# Editing a minibinder against a Fusarium ADP-ribosylation factor

The surface we are looking at is made of a few strands, a short helix and the loops that join them, and it mixes hydrophobic side chains with charged and polar ones. It belongs to an ADP-ribosylation factor from Fusarium, a member of a family of small GTPases. Our minibinder, 67 residues long, lays two helices across it.

The target sequence: MGATISQLWTPPTIAVGVVSIPSAGKTSIIRKISGAVNNTIFTVRGQEYNVLDYSSDRRIRGVWRKLLFQMKAIIFVIDSADRENMDDARDALWEVLYEEQLEPQPILILANKQDNPKAMSVPELIEYLKIDEDLAKGRRCRIMASSAFDDKSLEEGLEWLREIVRTNPY

The starting binder: SESDEQIEELRKILMEAIEMLREMLENPDPDDIGSIADLLPLIEQIIQFIRNLKERRRANNARRAQQ

This is the structural model for those sequences.
Amino acid sequence: MGATISQLWTPPTIAVGVVSIPSAGKTSIIRKISGAVNNTIFTVRGQEYNVLDYSSDRRIRGVWRKLLFQMKAIIFVIDSADRENMDDARDALWEVLYEEQLEPQPILILANKQDNPKAMSVPELIEYLKIDEDLAKGRRCRIMASSAFDDKSLEEGLEWLREIVRTNPY
Amino acid sequence: SESDEQIEELRKILMEAIEMLREMLENPDPDDIGSIADLLPLIEQIIQFIRNLKERRRANNARRAQQ
């Protein structure tokens, strides 16, 4: 058997940090894309990703911020229906968005649980999180709707991350 | 190499997480149950992430040796 092109030449694996405050549904998103229990490497459209799935509990938040410095891309997951903890989600997101050492890394914000009738819409989240200016830049930050029943938005978001990482001179 | 530097930095972060866990276990506080529950999987994730980096480094080195 001869080697395939993918075996002889593959793009570098992209390191991705997946972050949320507790209970945002981050684990179900990762399991959807990995397709396997305990597998933190997955491939989408020929691009391999190495994923680190973080806790964002306030007491350990300093550790996961340091881990993000080691990543090429960041996925931030928000439970759109958890209005009670949205201030904590906003604070955690702002720590990532406004960290200068993370400026080259793209940040994909997944507004998860949009199937929940209590969910804040994406426009409501943009206003509440005060990220209008960051989204207008387009190169660093993008927000997308997500739910347990929609794989296509996640694949589109990963493609966006890949394109930013691929064109990043760092 | 960049891979070696990343692995070493991740090891330092791993040791910090382990020390946080040790301190929480030595000073039990009911309010820490959620943090302990989150910290254990994080430690496992960091270990697996480092393992993946080492595996990719070995694969890259093998390809260079074949050139």

Every structure and outcome here is computed, and none has been measured. We compare each variant with the template, meaning the best design so far, and all edits are to the binder.

## I13Y

We begin on the binder's first helix, where I13 rests against the target's K66 and L67. The edit to tyrosine is predicted to impair binding severely, so we keep the starting design. The variant has no reliable modelled pose, which leaves us no new contacts to read. A plausible inference is that a large ring with a polar tip does not fit the space that isoleucine fills.

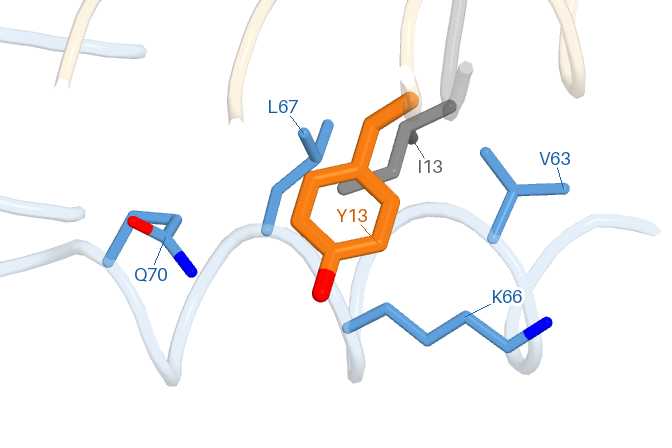
The I13Y edit near target V63, K66, L67 and Q70, with the old side chain gray, the new one orange and target residues blue. Throughout, dashed lines are the polar contacts of just the one model drawn; the description keeps to bonds found in a majority of the models.

## L39V

On the second helix, L39 lies against the target's I60. Shorten it to valine, and predicted binding stays about the same, so the template keeps leucine. Valine only grazes I60, while the binder's S35 picks up a hydrogen bond to the target's R59. That may offset the lost packing.

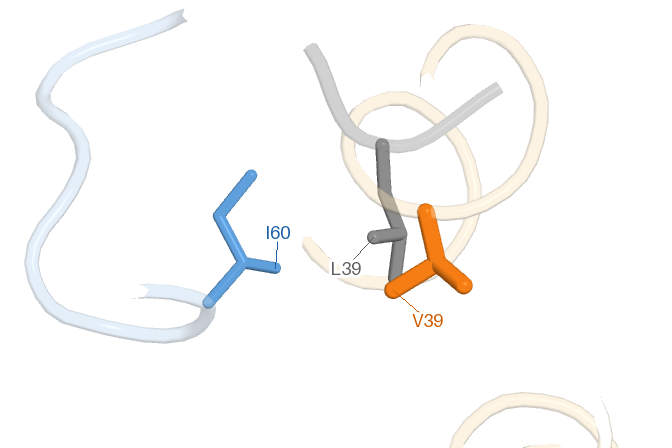
The L39V edit beside target I60.

## P41E

P41, in the same helix, makes no consistent contact with the target. Glutamate here is predicted to improve binding, and the variant becomes our template. E41 itself just brushes the target's D53, but the binder's L42 now meets the target's V63. Proline cannot donate the backbone hydrogen bond that a helix normally uses, so the gain may come from a more regular helix that seats its neighbors better.

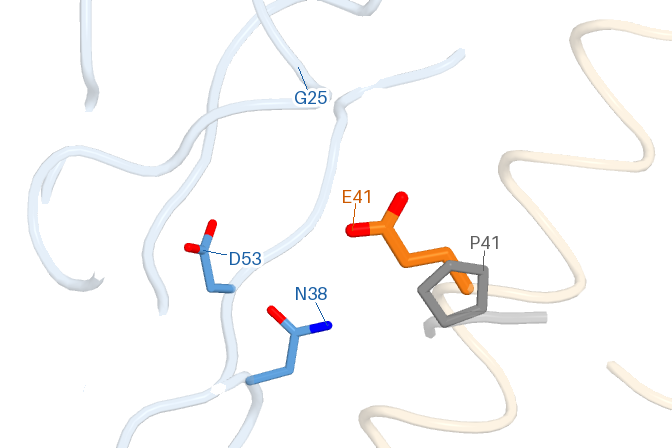
The P41E edit with target G25, N38 and D53.

## R56M

Further along, R56 touches the target's I41 and forms a salt bridge with its E48. With methionine, the modelled interaction is about as strong as before, and arginine stays. M56 leans on the target's T13 instead. Either the salt bridge is worth little, or the new contact makes up for it.

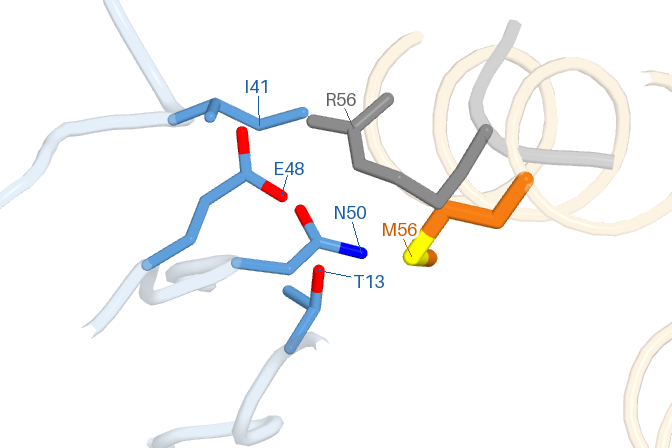
The R56M edit among target T13, I41, E48 and N50.

## E19Q

Back on the first helix, E19 has no lasting partner on the target. Removing its charge with glutamine is expected neither to help nor to hurt, and the template stands. Q19 finds no partner either, as we might expect for a position outside the interface.

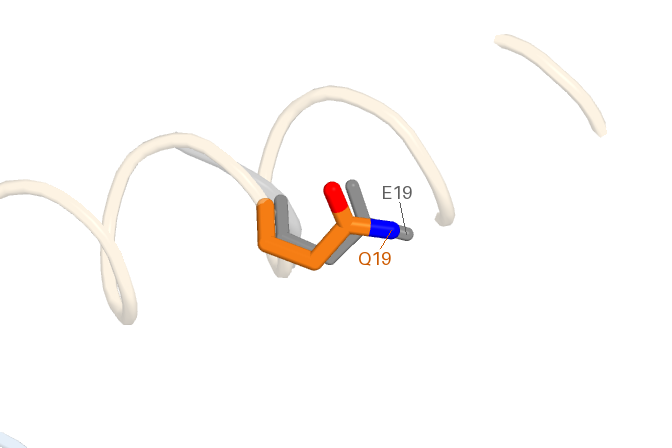
The E19Q edit, with no target residue close enough to draw.

## G34R

G34, early in the second helix, makes only glancing contact with the target's D57. The arginine variant comes out level in the prediction, so we leave it behind. You might imagine a salt bridge to D57, but R34 never settles on the target. Elsewhere, the binder's E16 and Q45 lose their packing against target K66 and D53, respectively, at no apparent net cost.

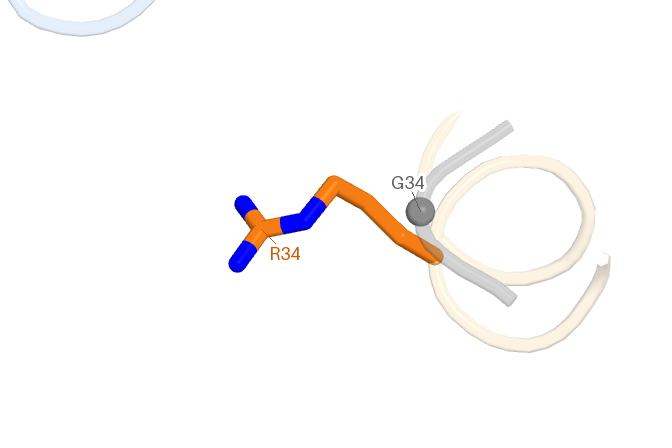
The G34R edit, with no target residue near enough to show.

## E9M

E9, on the first helix, sits against the target's Q70. Methionine makes little difference to predicted binding and is not carried forward. It touches the same glutamine, and the backbone of the binder's F49 gains a hydrogen bond to the target's N50. The contact with Q70 apparently does not need a charge.

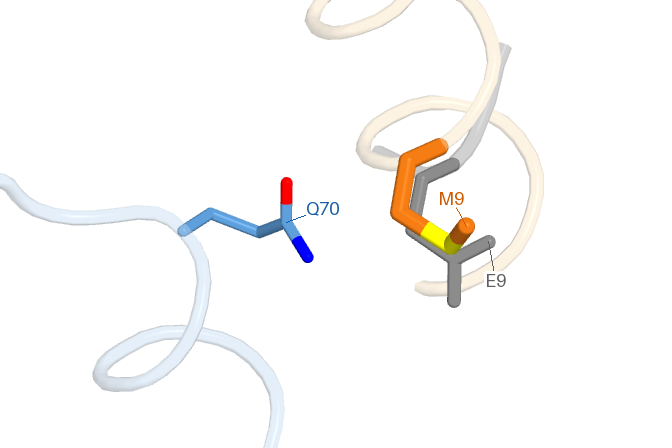
The E9M edit next to target Q70.

## D38H

On the second helix, D38 presses against the target's D57, putting two negative charges close together. With histidine, the modelled interaction gets stronger, and this edit joins P41E in the template. H38 hydrogen-bonds to D57 and lies against it, along with the target's P22 and S55. The binder's A17 also reaches the target's V63. The likely explanation is that a repulsion has given way to a ring that can both pack and hydrogen-bond.

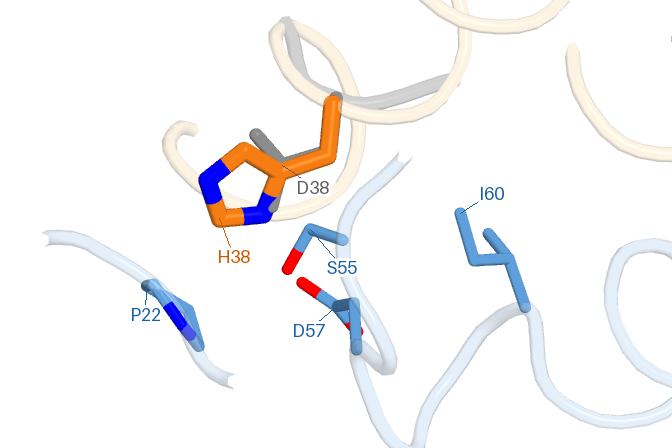
The D38H edit with target P22, S55, D57 and I60.

## Q45N

Q45 contacts the target's L52 and D53 and hydrogen-bonds to the backbone of D53. Asparagine, one carbon shorter, leaves the prediction essentially where it was, so glutamine remains. N45 keeps the hydrogen bond but gives up the packing, and the backbone of the binder's F49 bonds to the target's N50. Either amide seems able to reach the target's backbone.

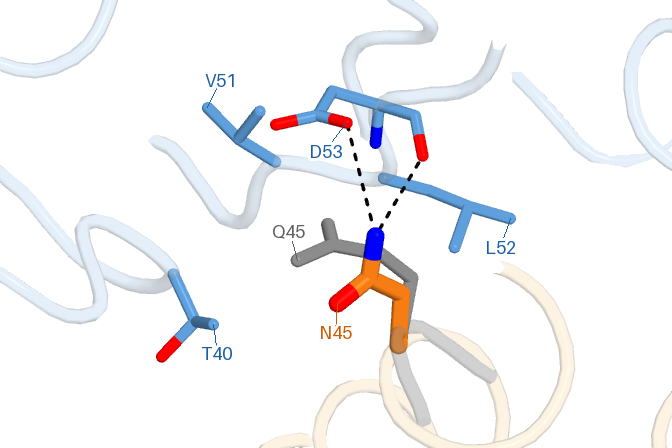
The Q45N edit near target T40, V51, L52 and D53.

## M20L

M20, on the first helix, nestles against the target's I60 and V63. The leucine variant comes out ahead in the prediction, and we adopt it as the template.

L20 rests on the target's R59 instead, and the binder shifts. Its Q6 gains a hydrogen bond to target Q70, its S35 moves against target D57, and its D32 comes near that same acid. Meanwhile, binder E9 and L10 ease away from Q70, and I13 leaves target L67. Leucine's branched shape may favor this new seating, though with such mixed changes we cannot credit any one contact.

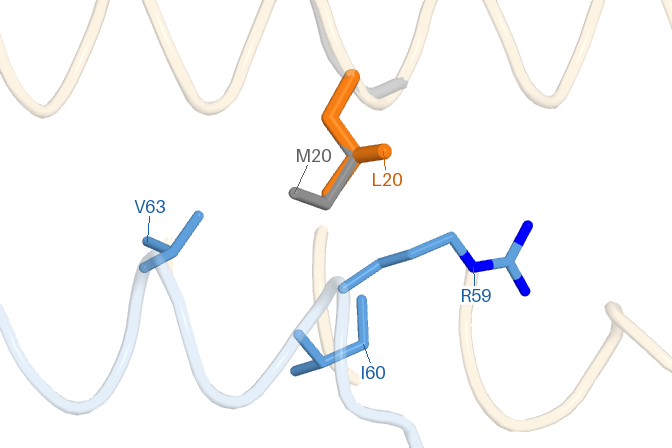
The M20L edit with target R59, I60 and V63, the old binder laid onto the new pose.

## L42M

L42, in the middle of the second helix, touches the target's V63. Methionine is predicted to bind about equally well, so the template is unchanged. M42 keeps V63 and extends to the target's W64, while the binder's F49 meets target I41. This pocket seems to accept either hydrophobic side chain without rewarding the extra reach.

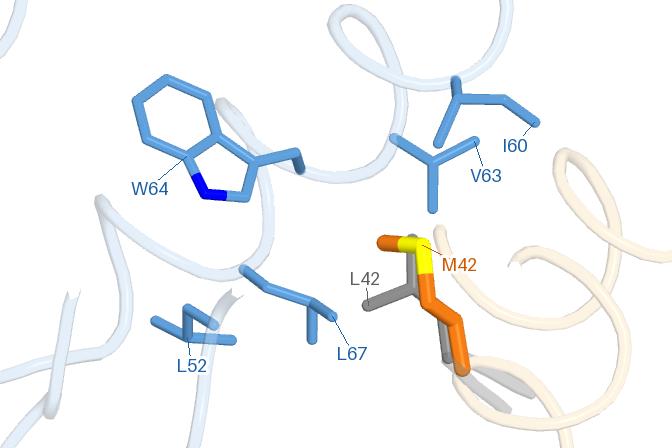
The L42M edit among target L52, I60, V63, W64 and L67.

## D32Y

D32, at the start of the second helix, forms a salt bridge with the target's R59 while sitting close to the like charge of D57. Put tyrosine there and predicted binding is much weaker, so aspartate stays.

Y32 lies against R59 but cannot pair with its charge. The contacts that arrived with M20L, from binder Q6, L20 and S35, disappear, and E9, L10 and I13 return to their earlier partners. We can infer that the salt bridge helps hold the newer seating, although the ring's bulk could also be responsible.

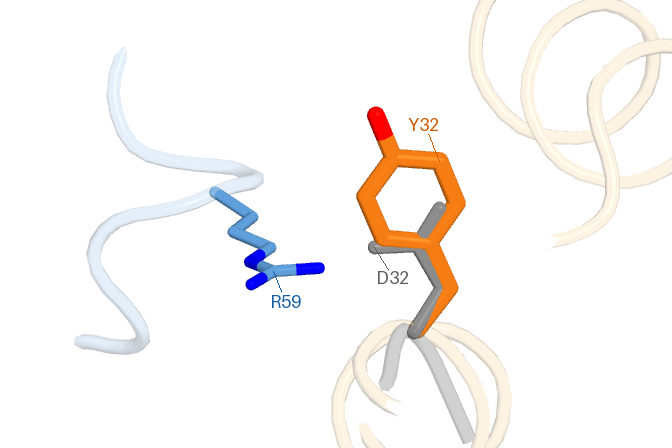
The D32Y edit beside target R59, the old binder laid onto the new pose.

## D31E

Next door, D31 holds no regular contact with the target. Lengthening it to glutamate has no appreciable effect on predicted binding, and we keep the template. E31 also stays clear of the target, which probably explains the indifference. The binder's N52 loses its packing against target E48 without an evident penalty.

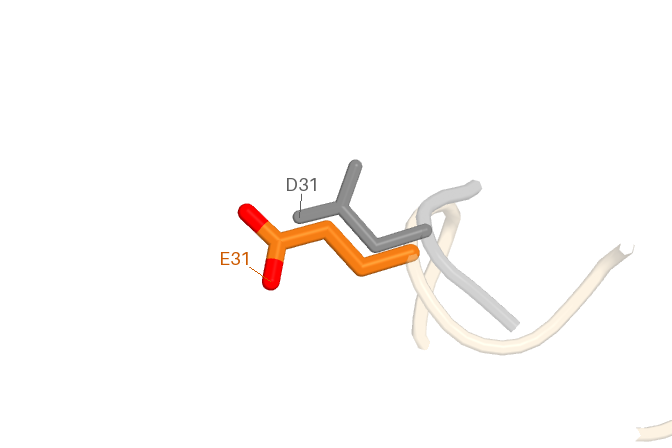
The D31E edit, with no target residue within drawing range.

## E9Q

We return to E9, which in the current template only skims the target's Q70. Glutamine finishes about even in the prediction and is set aside. Q9 skims Q70 too, and binder N52 again slips off target E48. Taken with methionine, this suggests a position with little chemical preference.

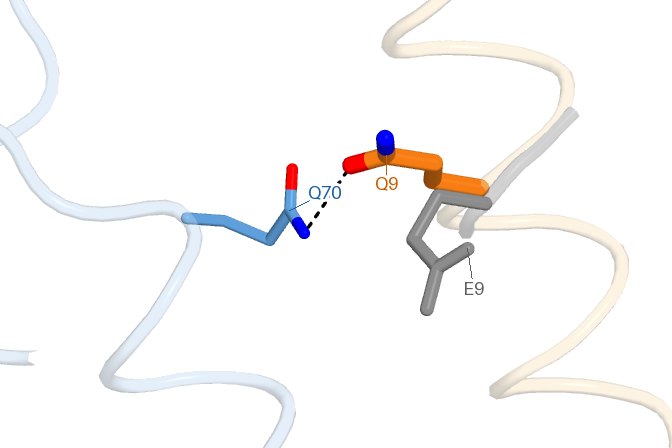
The E9Q edit next to target Q70.

## L20S

Now we take L20, resting on the target's R59, and make it serine. That is expected to hurt a great deal, and leucine keeps its place. S20 makes only faint contact with target V63. Binder Q6, D32 and S35 lose the contacts they gained with M20L, while E9, L10 and I13 regain their older ones. Across methionine, leucine and serine, the position appears to need hydrophobic bulk, with leucine's shape suiting it best.

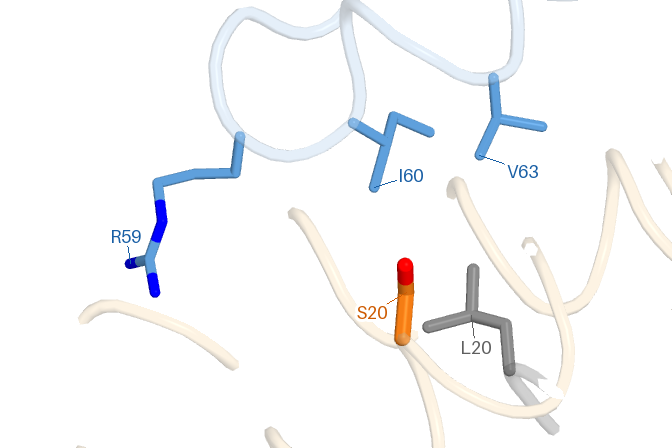
The L20S edit with target R59, I60 and V63.

## Q67V

Q67 ends the binder's tail and has no stable contact with the target. With valine, the modelled interaction gets neither stronger nor weaker, so the template holds. V67 does find the target's L8, but a contact at a presumably mobile chain end may be worth little.

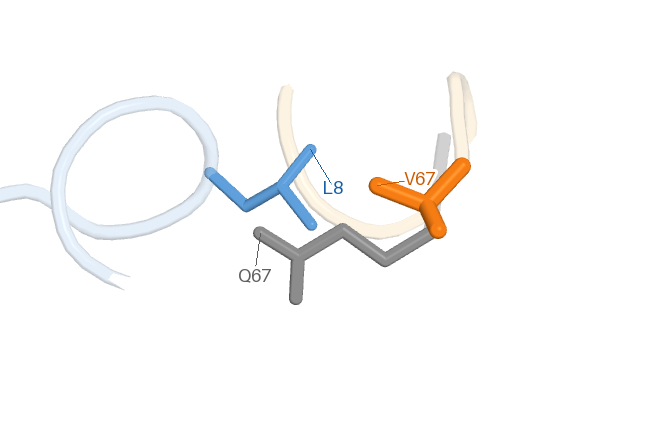
The Q67V edit beside target L8.

## Q67F

The same unengaged Q67 now becomes phenylalanine. Predicted binding is again much the same, and we retain glutamine. The ring touches the target's A3 as well as L8, so even a larger hydrophobic group seems unable to make the tail an anchor.

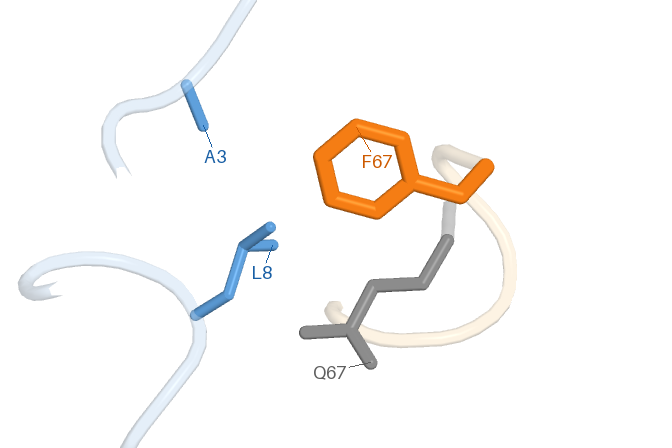
The Q67F edit with target A3 and L8.

## H38R

In the current template, H38 hydrogen-bonds to the backbone of the target's D53 and fits against D53, S55 and I60. The arginine variant comes out behind in the prediction, so histidine stays.

R38 forms a salt bridge with target D57 and touches P22 and S55, but loses the hold on D53 and I60. Binder Q6, L20 and D32 drop the contacts they gained with M20L, and E9, L10 and I13 revert once more. Given that histidine also outranks aspartate, a compact, polar fit probably matters more here than an opposite charge.

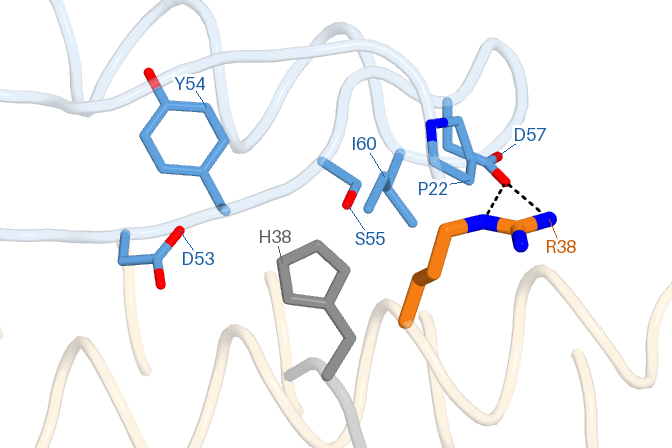
The H38R edit among target P22, D53, Y54, S55, D57 and I60.

## The resulting design

The best design overall carries P41E, D38H and M20L. It comes out far ahead of the starting binder in the prediction, and its interface is modelled with confidence.

Its sequence: SESDEQIEELRKILMEAIELLREMLENPDPDDIGSIAHLLELIEQIIQFIRNLKERRRANNARRAQQ

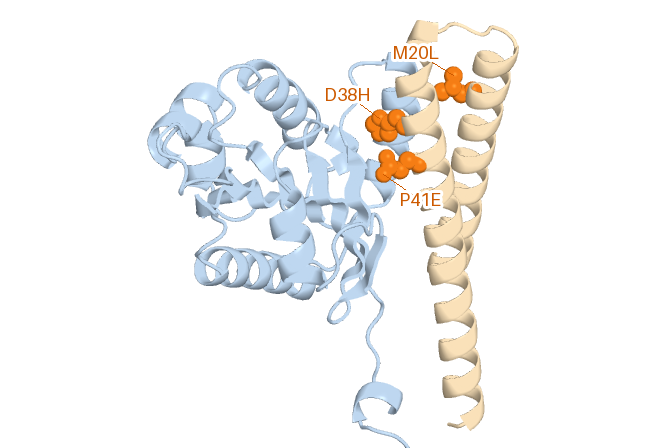
The whole final complex, with the target pale blue, the binder pale orange and the side chains that differ from the start as orange spheres.

## What this target wants from a binder

Along the target's short helix, the predictions favor well-fitted aliphatic side chains: binder I13 against K66, L20 against R59, L39 against I60 and L42 against V63. Positions 13 and 20 look sensitive, while 39 tolerates valine and 42 methionine. Binder I46 covers target L67, and F49 lies among target A15, E48, Q70 and M71, though no variant tests those two positions.

Around that core, the predictions favor aspartate at binder position 32 to pair with target R59, and histidine at 38 to fit the stretch from target D53 to I60. Either amide serves at 45 to reach the target's backbone, and glutamate is preferred to proline at 41, probably for the sake of the helix.

They disfavor tyrosine at binder positions 13 and 32, serine at 20, and aspartate or arginine in place of H38. The edits tried at 9, 19, 31, 34, 56 and 67 change little, so an extra contact at the margins is no promise of stronger predicted binding.